# A nanobody against a cupin family protein

The binder covered a mixed surface on a quercetin dioxygenase-like cupin family protein from Actinomycetes: a proline-containing loop, the strands beside it, a helical region and the C-terminal tail. It was a 125-residue nanobody, numbered here sequentially along the chain, without an antibody numbering scheme.

Target sequence: MDTTVITNATADAFAMPNTRAVPVATGADTGDGWEALELTLQPGAASPPHTLSADKVFYLADGVLEVEVDGATHTLGAGDVARIPAGIVHRYRNASDASARLLVLVTGATQVSFLRGMGRLGQAGQPEPGAVAEHAAAHGVRIMTPAG

Starting binder: EVQLVESGGGLVQPGGSLRLSCAASGFTFSNGSIAWFRQAPGKEREGVSGIRLFYGVTYYADSVKGRFTISSDNAKNTVYLQMNSLRPEDTAVYYCARDVYLRSNPWDPSYYDYWGKGTLVTVSS

A model of the two together, with the target as the first chain:
Amino acid sequence: MDTTVITNATADAFAMPNTRAVPVATGADTGDGWEALELTLQPGAASPPHTLSADKVFYLADGVLEVEVDGATHTLGAGDVARIPAGIVHRYRNASDASARLLVLVTGATQVSFLRGMGRLGQAGQPEPGAVAEHAAAHGVRIMTPAG
Amino acid sequence: EVQLVESGGGLVQPGGSLRLSCAASGFTFSNGSIAWFRQAPGKEREGVSGIRLFYGVTYYADSVKGRFTISSDNAKNTVYLQMNSLRPEDTAVYYCARDVYLRSNPWDPSYYDYWGKGTLVTVSS
Repeated sequence: MDTTVITNATADAFAMPNTRAVPVATGADTGDGWEALELTLQPGAASPPHTLSADKVFYLADGVLEVEVDGATHTLGAGDVARIPAGIVHRYRNASDASARLLVLVTGATQVSFLRGMGRLGQAGQPEPGAVAEHAAAHGVRIMTPAG
Repeated sequence: EVQLVESGGGLVQPGGSLRLSCAASGFTFSNGSIAWFRQAPGKEREGVSGIRLFYGVTYYADSVKGRFTISSDNAKNTVYLQMNSLRPEDTAVYYCARDVYLRSNPWDPSYYDYWGKGTLVTVSS
């Protein structure tokens, strides 16, 4: 992994719906061992319930974030952490009226490219049927379907 | 303001078909989910089907799987419920409802902040 410093002026940011993402470390930087991103979540930003094939850590740097892990809902404030093992169903939402800043660490090398693709799919408004699920599956992400 | 307007209800014989529409306005259409609920006389409101719009995730109550299909038309900001092979027990007022937060268990009506006024579907011979 090369030595570097990333500032706001040099960040390689990209957009997702209601979310700005900044890669902090990619698989290319870490020999495919782990990745890290900073997410800035606008009010109303939410994920559906999903799992990763990778381990994930959320660190909330600023704001308030609701996180549901394995059916239990938690409210994180600045400095709080959620650890989410591979295969555990989780979701998040910013139910506040201010932005939230979240550092995400994951094992493996799939999540930066996953989120970039989610950003591209969101540029068209609503993606073609199945496109999001196919993209997620290709990156070790399973988006849950509610049971009947 | 968020508005949801249902249409397409009516009287149909058992085995028949109807298509319900839910026209939506006052929000970014792809944001969140839209679900159909129904309420028969003397019964509690129950979930029928829903769609998480951006994600394209569709889901169905077990009682309607294989007979009902939910879809959307983004250009018209409209969600459809195609109801085939209708049965007398499908008789109810059908409501569409919106949730912005993509709840894990979408079947609880209390999670939905915005509701249409409903459209009556009657299935009888």

All structures and binding outcomes described here came from computation, and none was measured. Each mutant was built on and compared with the reference, the best design up to that point.

## CDR3 and the target loop around P48

With L to M at position 102, predicted binding to the target got better. The binder's L102 had rested against target S47 and P48, with a backbone hydrogen bond to R91. Methionine kept these contacts and added A46, while binder V100 picked up target G44. The longer, unbranched side chain probably followed the loop's contour more closely. This mutant became the reference.

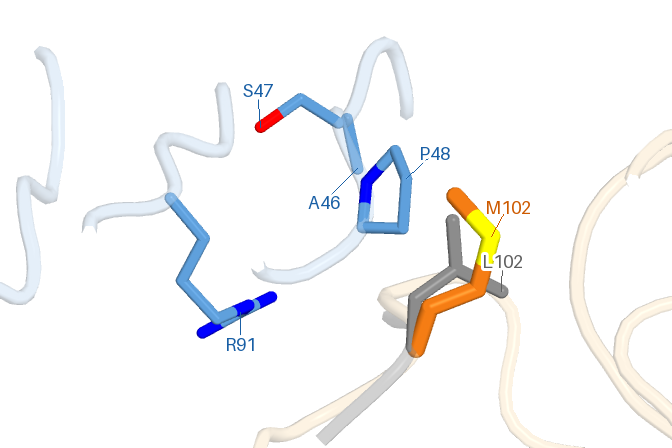
L to M at binder position 102 beside target A46, S47, P48 and R91, with the old side chain gray, the new one orange and target residues blue. Dashes in these pictures mark polar contacts in a single prediction; the text counts only contacts that most of the models share.

## CDR2, the target helices and the tail

Predicted affinity following S to Q at position 30 and R to K at position 52 decreased sharply from the reference. Binder S30 had only grazed target Q126, whereas R52 lay against P49 and P146 and hydrogen-bonded to the backbone of M144. The mutant could not be placed reliably on the target. Lysine keeps the charge but lacks arginine's flat guanidinium group, which may have mattered, although the two mutations were not separated.

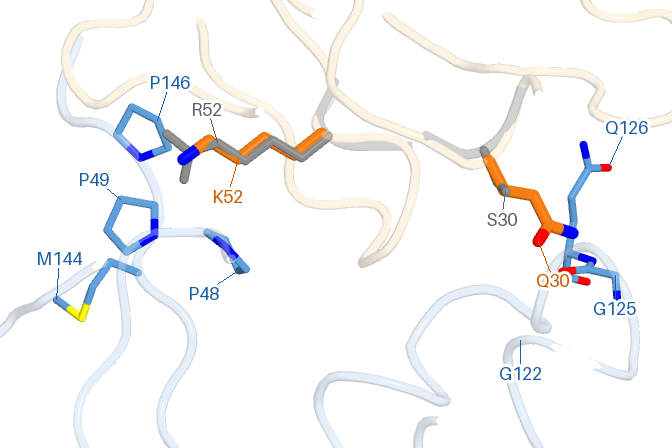
R to K at 52 and S to Q at 30, overlaid on the earlier pose near target P49, Q126, M144 and P146.

Binding affinity following R to K at position 52, F to Y at position 54 and Y to N at position 101 was predicted to be far lower. Binder F54 had occupied a largely nonpolar patch of target M118, L121, G122, P127 and V132. Binder Y101 had touched G44, R93 and A95, its backbone bonded to R91. Again no dependable binding mode emerged. A hydroxyl could be costly to bury in that patch, but lysine at 52 was also shared with the previous mutant.

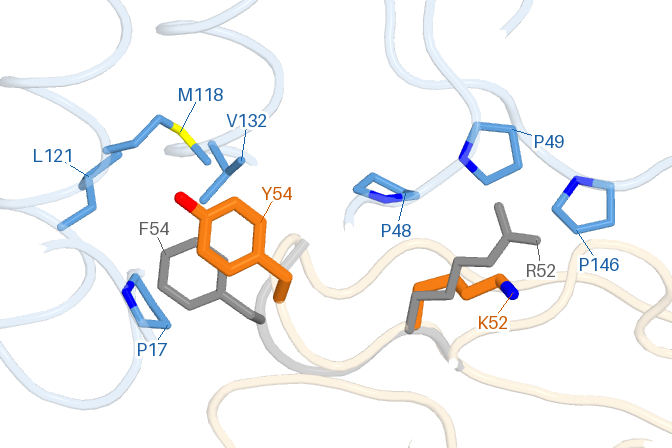
F to Y at 54 and R to K at 52, overlaid on the earlier pose near target P49, M118, L121, V132 and P146.

As a result of F to W at position 54 and Y to F at position 55, much of the predicted affinity was lost. Tryptophan kept only target M118 from the old patch and met M16 and P17 instead, suggesting that it was too bulky for the site. Binder F55 retained target P48, M118 and I143 but lost V132. Either mutation could have contributed.

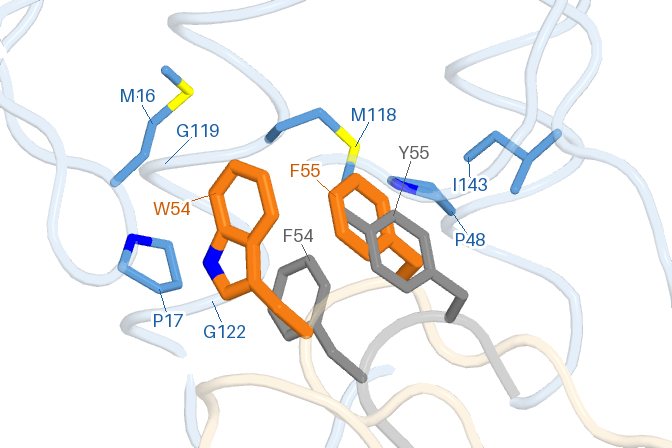
F to W at 54 and Y to F at 55, with target M16, P17, P48, M118 and I143.

In the mutant with R to N at position 52, Y to E at position 59 and Y to R at position 101, modelled recognition of the target was much poorer. Its placement was too uncertain to read contacts from. Glutamate removed the ring that had lain against target P146, and arginine at 101 would bring positive charge toward target R91 and R93. Both were plausible costs, alongside the shorter side chain at 52.

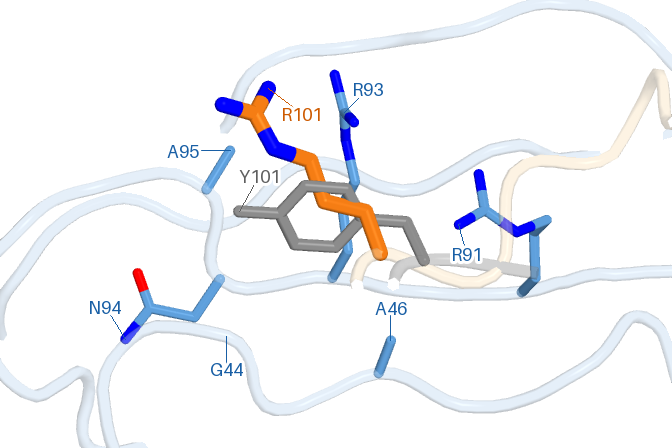
Y to R at 101, overlaid on the earlier pose near target G44, R91, R93 and A95.

Given R to Y at position 52, Y to V at position 59 and S to G at position 104, the binder was expected to bind far worse. The mutations altered two side chains touching target P146 and removed the hydroxyl of binder S104, which had a hydrogen bond with target E68. No trustworthy complex resulted. Every replacement of R52 had now fared badly, though always in company with other mutations.

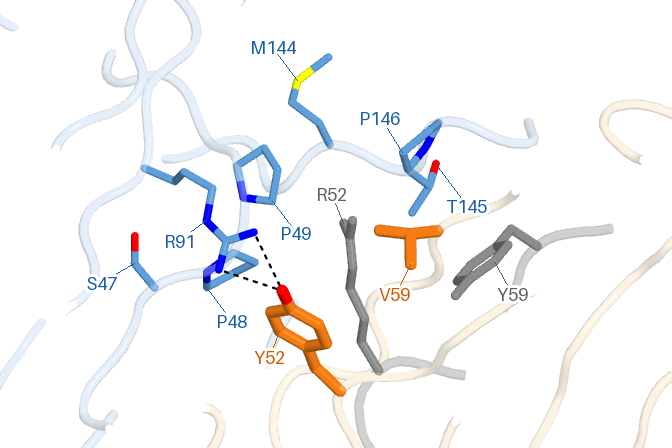
R to Y at 52 and Y to V at 59, with target P49, M144, T145 and P146.

## The target strands and neighboring contacts

When it came to S to I at position 30, T to N at position 58 and S to V at position 104, predicted binding got worse. Binder I30 made fuller contact with target Q126, and position 58 remained marginal at T145. V104 touched target P49 and E68 but gave up the hydrogen bond to E68. Elsewhere, binder R52 lost its bond to M144, V100 and Y101 left G44, and R103 approached the like-charged target R91. The added nonpolar contact apparently did not cover these costs.

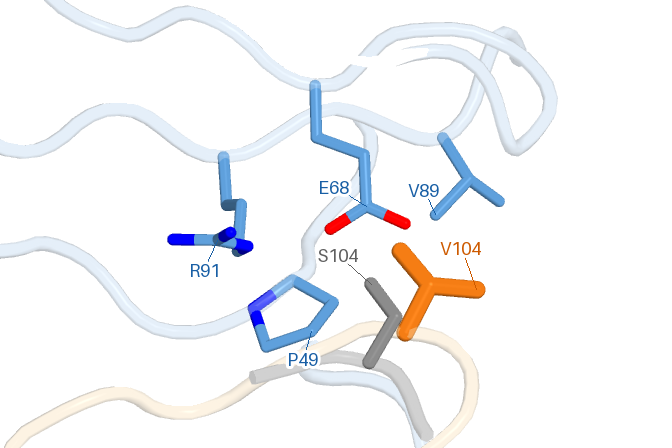
S to V at 104, with target P49, E68, V89 and R91.

Computed affinity following V to F at position 57 and Y to T at position 59 decreased steeply. Binder V57 and Y59 had covered target T145 and P146 in the tail, and the mutant had no convincing position on the target. A ring at 57 may have crowded the tail, or threonine may have covered the proline too poorly.

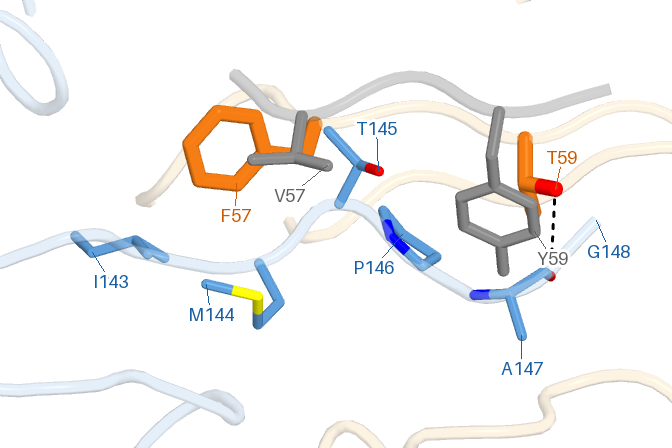
V to F at 57 and Y to T at 59, beside the target tail from I143 to G148.

Binding affinity following S to F at position 30, V to L at position 100 and Y to S at position 101 turned out higher in the prediction. Binder F30 lay against target G125 and Q126, where serine had made only glancing contact. L100 left G44 and just brushed A46. S101 shed G44 and A95 but kept R93 and the backbone hydrogen bond to R91, so the tyrosine ring appeared dispensable. No single mutation could be credited, and all three entered the new reference.

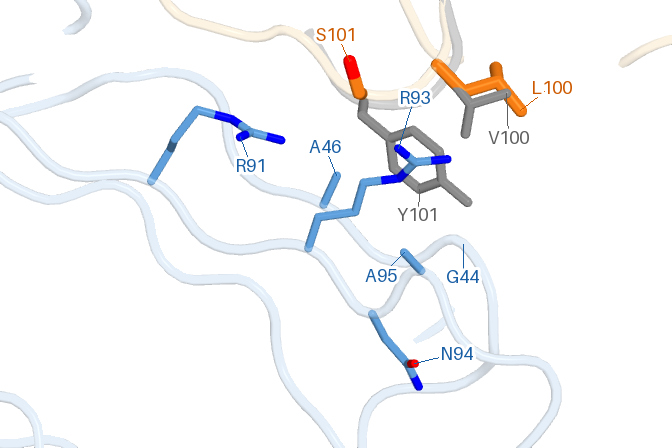
Y to S at 101 and V to L at 100, with target G44, A46, R91, R93 and A95.

## The target surface from M118 to V132

As a result of F to Y at position 30, Y to F at position 55 and Y to S at position 59, a great deal of predicted affinity was lost. Binder Y30 touched target P17 instead of G125 and Q126. F55 kept P48, M118 and I143 and added V132, while S59 still reached P146. These contacts did not readily explain so large a drop. Both mutants lacking the hydroxyl at 55 had done badly, but neither isolated it.

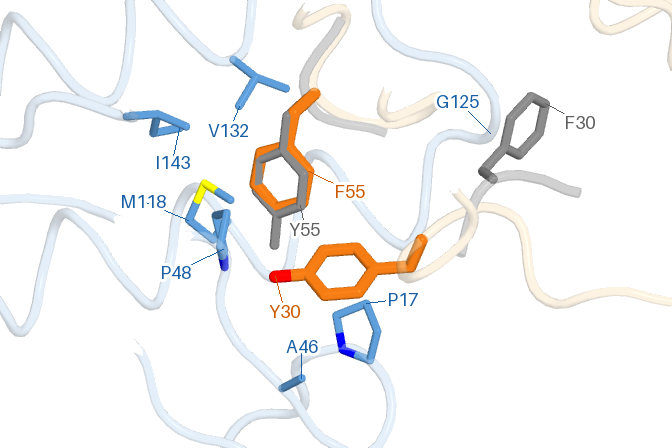
Y to F at 55 and F to Y at 30, with target P17, P48, M118, G125, V132 and I143.

In the mutant with F to L at position 54, predicted recognition was poorer than in the reference. Leucine held on to target M118 and P127 but lost L121, G122 and V132. Because this mutation came alone, it suggested that a nonpolar side chain was not enough: the patch seemed to need the breadth of a phenyl ring.

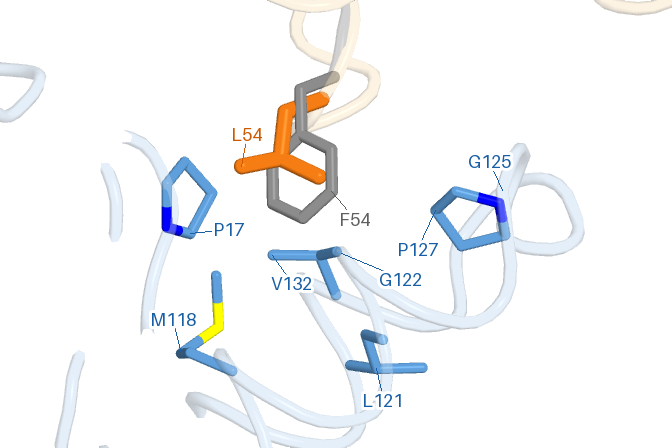
F to L at 54, with target M118, L121, G122, P127 and V132.

## CDR3 along target E68 and R91, and the tail at P146

Given F to V at position 30, Y to R at position 59 and R to L at position 103, the binder was predicted to bind much worse. Binder R103 had sat near the like-charged target R93, so leucine might have relieved repulsion. However, the rings facing target G125, Q126 and P146 disappeared at the same time, and the complex could not be modelled with confidence.

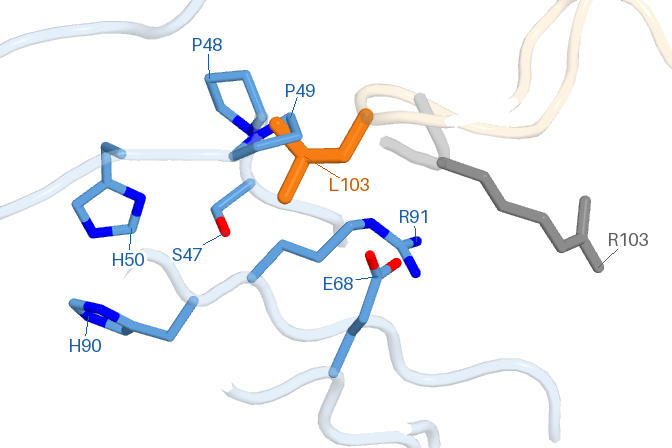
R to L at 103, overlaid on the earlier pose near target P49, E68, H90 and R91.

As for L to V at position 53 and S to M at position 104, predicted binding got better. Position 53 went from a faint contact with target Q126 to no consistent contact. Binder M104 stretched across target P49, E68, V89 and H90 and hydrogen-bonded to E68 through its backbone, while binder R52 lost contact with P49 and P146. Methionine plausibly reached surface that valine had not, while preserving a polar link, although its effect was not isolated. Both mutations were carried into the reference.

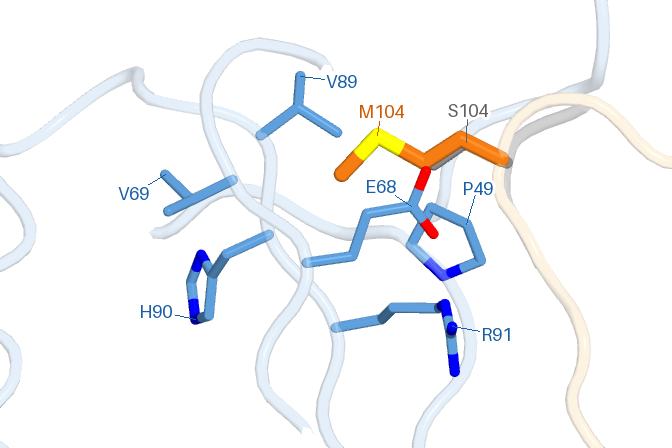
S to M at 104, with target P49, E68, V89, H90 and R91.

Predicted affinity following S to W at position 101, M to F at position 102 and R to N at position 103 decreased greatly. Binder W101 added target E66 and Y92, F102 kept A46, S47 and P48, and N103 replaced a charge repulsion with a hydrogen bond to R91. Binder R52 also regained M144 and P146. Against this, binder M104 and N74 lost their hydrogen bonds to E68 and Q126, and D62 left G148. The bulky rings may have shifted the binder, making local gains a poor guide.

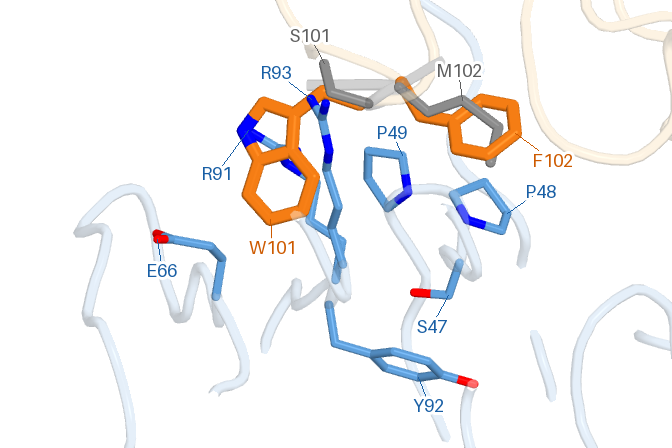
S to W at 101 and M to F at 102, with target S47, P48, E66, R91, Y92 and R93.

Binding affinity following Y to F at position 59 was predicted to be essentially unchanged. Phenylalanine rested on target P146 as tyrosine had, suggesting that the ring supplied the contact and the hydroxyl added little. The reference kept Y59.

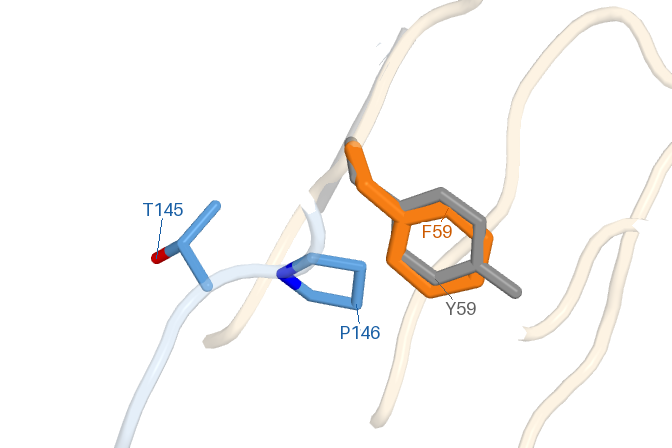
Y to F at 59, with target T145 and P146.

As a result of S to P at position 101 and R to P at position 103, predicted affinity was lost by a wide margin. Binder P101 retained target R93 and the backbone bond to R91, but P103 only skimmed P49 and R91, where arginine had lain against R91. Binder M104 gained R91 and W107 gained G148. The contacts explained little of the drop; two prolines may have restricted the CDR3 backbone unfavorably.

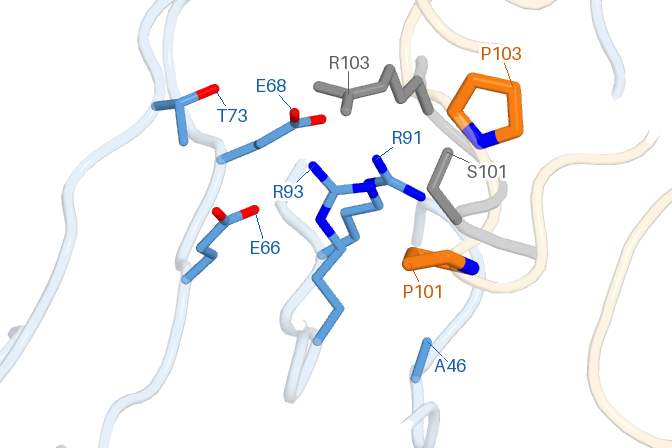
S to P at 101 and R to P at 103, with target A46, E68, R91 and R93.

## The whole interface

The best design carried F30, V53, L100, S101, M102 and M104. It was predicted to bind far better than the starting nanobody, with a confidently modelled interface.

Final binder: EVQLVESGGGLVQPGGSLRLSCAASGFTFFNGSIAWFRQAPGKEREGVSGIRVFYGVTYYADSVKGRFTISSDNAKNTVYLQMNSLRPEDTAVYYCARDLSMRMNPWDPSYYDYWGKGTLVTVSS

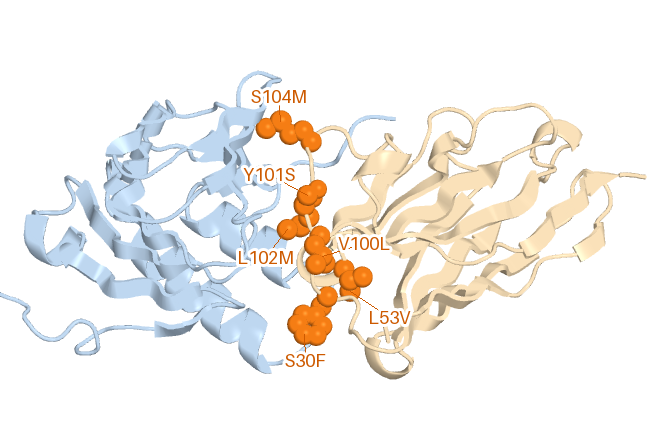
The final complex, with the target pale blue, the binder pale orange and side chains that differ from the start as orange spheres.

The predictions favored phenylalanine at binder position 54, against target L121, G122, P127 and V132, with Y55 beside it on P48, M118 and I143. Along the target tail, they favored keeping V57 at T145 and an aromatic ring, Y or F, at 59 against P146. Binder D62, P106 and W107 also met the tail, and N74 bonded to Q126, but these positions were never varied.

In CDR3, the favored arrangement had flexible methionines at 102, along target A46 to P48, and at 104, across P49, E68, V89 and H90. A small residue at 101 sufficed for the backbone bond to R91. Only the benefit of M102 was shown in isolation, and F30 was not among the final model's clear contacts.

The predictions argued against leucine at 54. Less certainly, since the mutations came in groups, they argued against larger rings there, losing the hydroxyl at 55 or the ring at 59, and adding bulky rings or prolines to positions 101 to 103. They also favored leaving R52 and R103 alone, even though R52 ended without clear contacts and R103 faced the target's own arginines.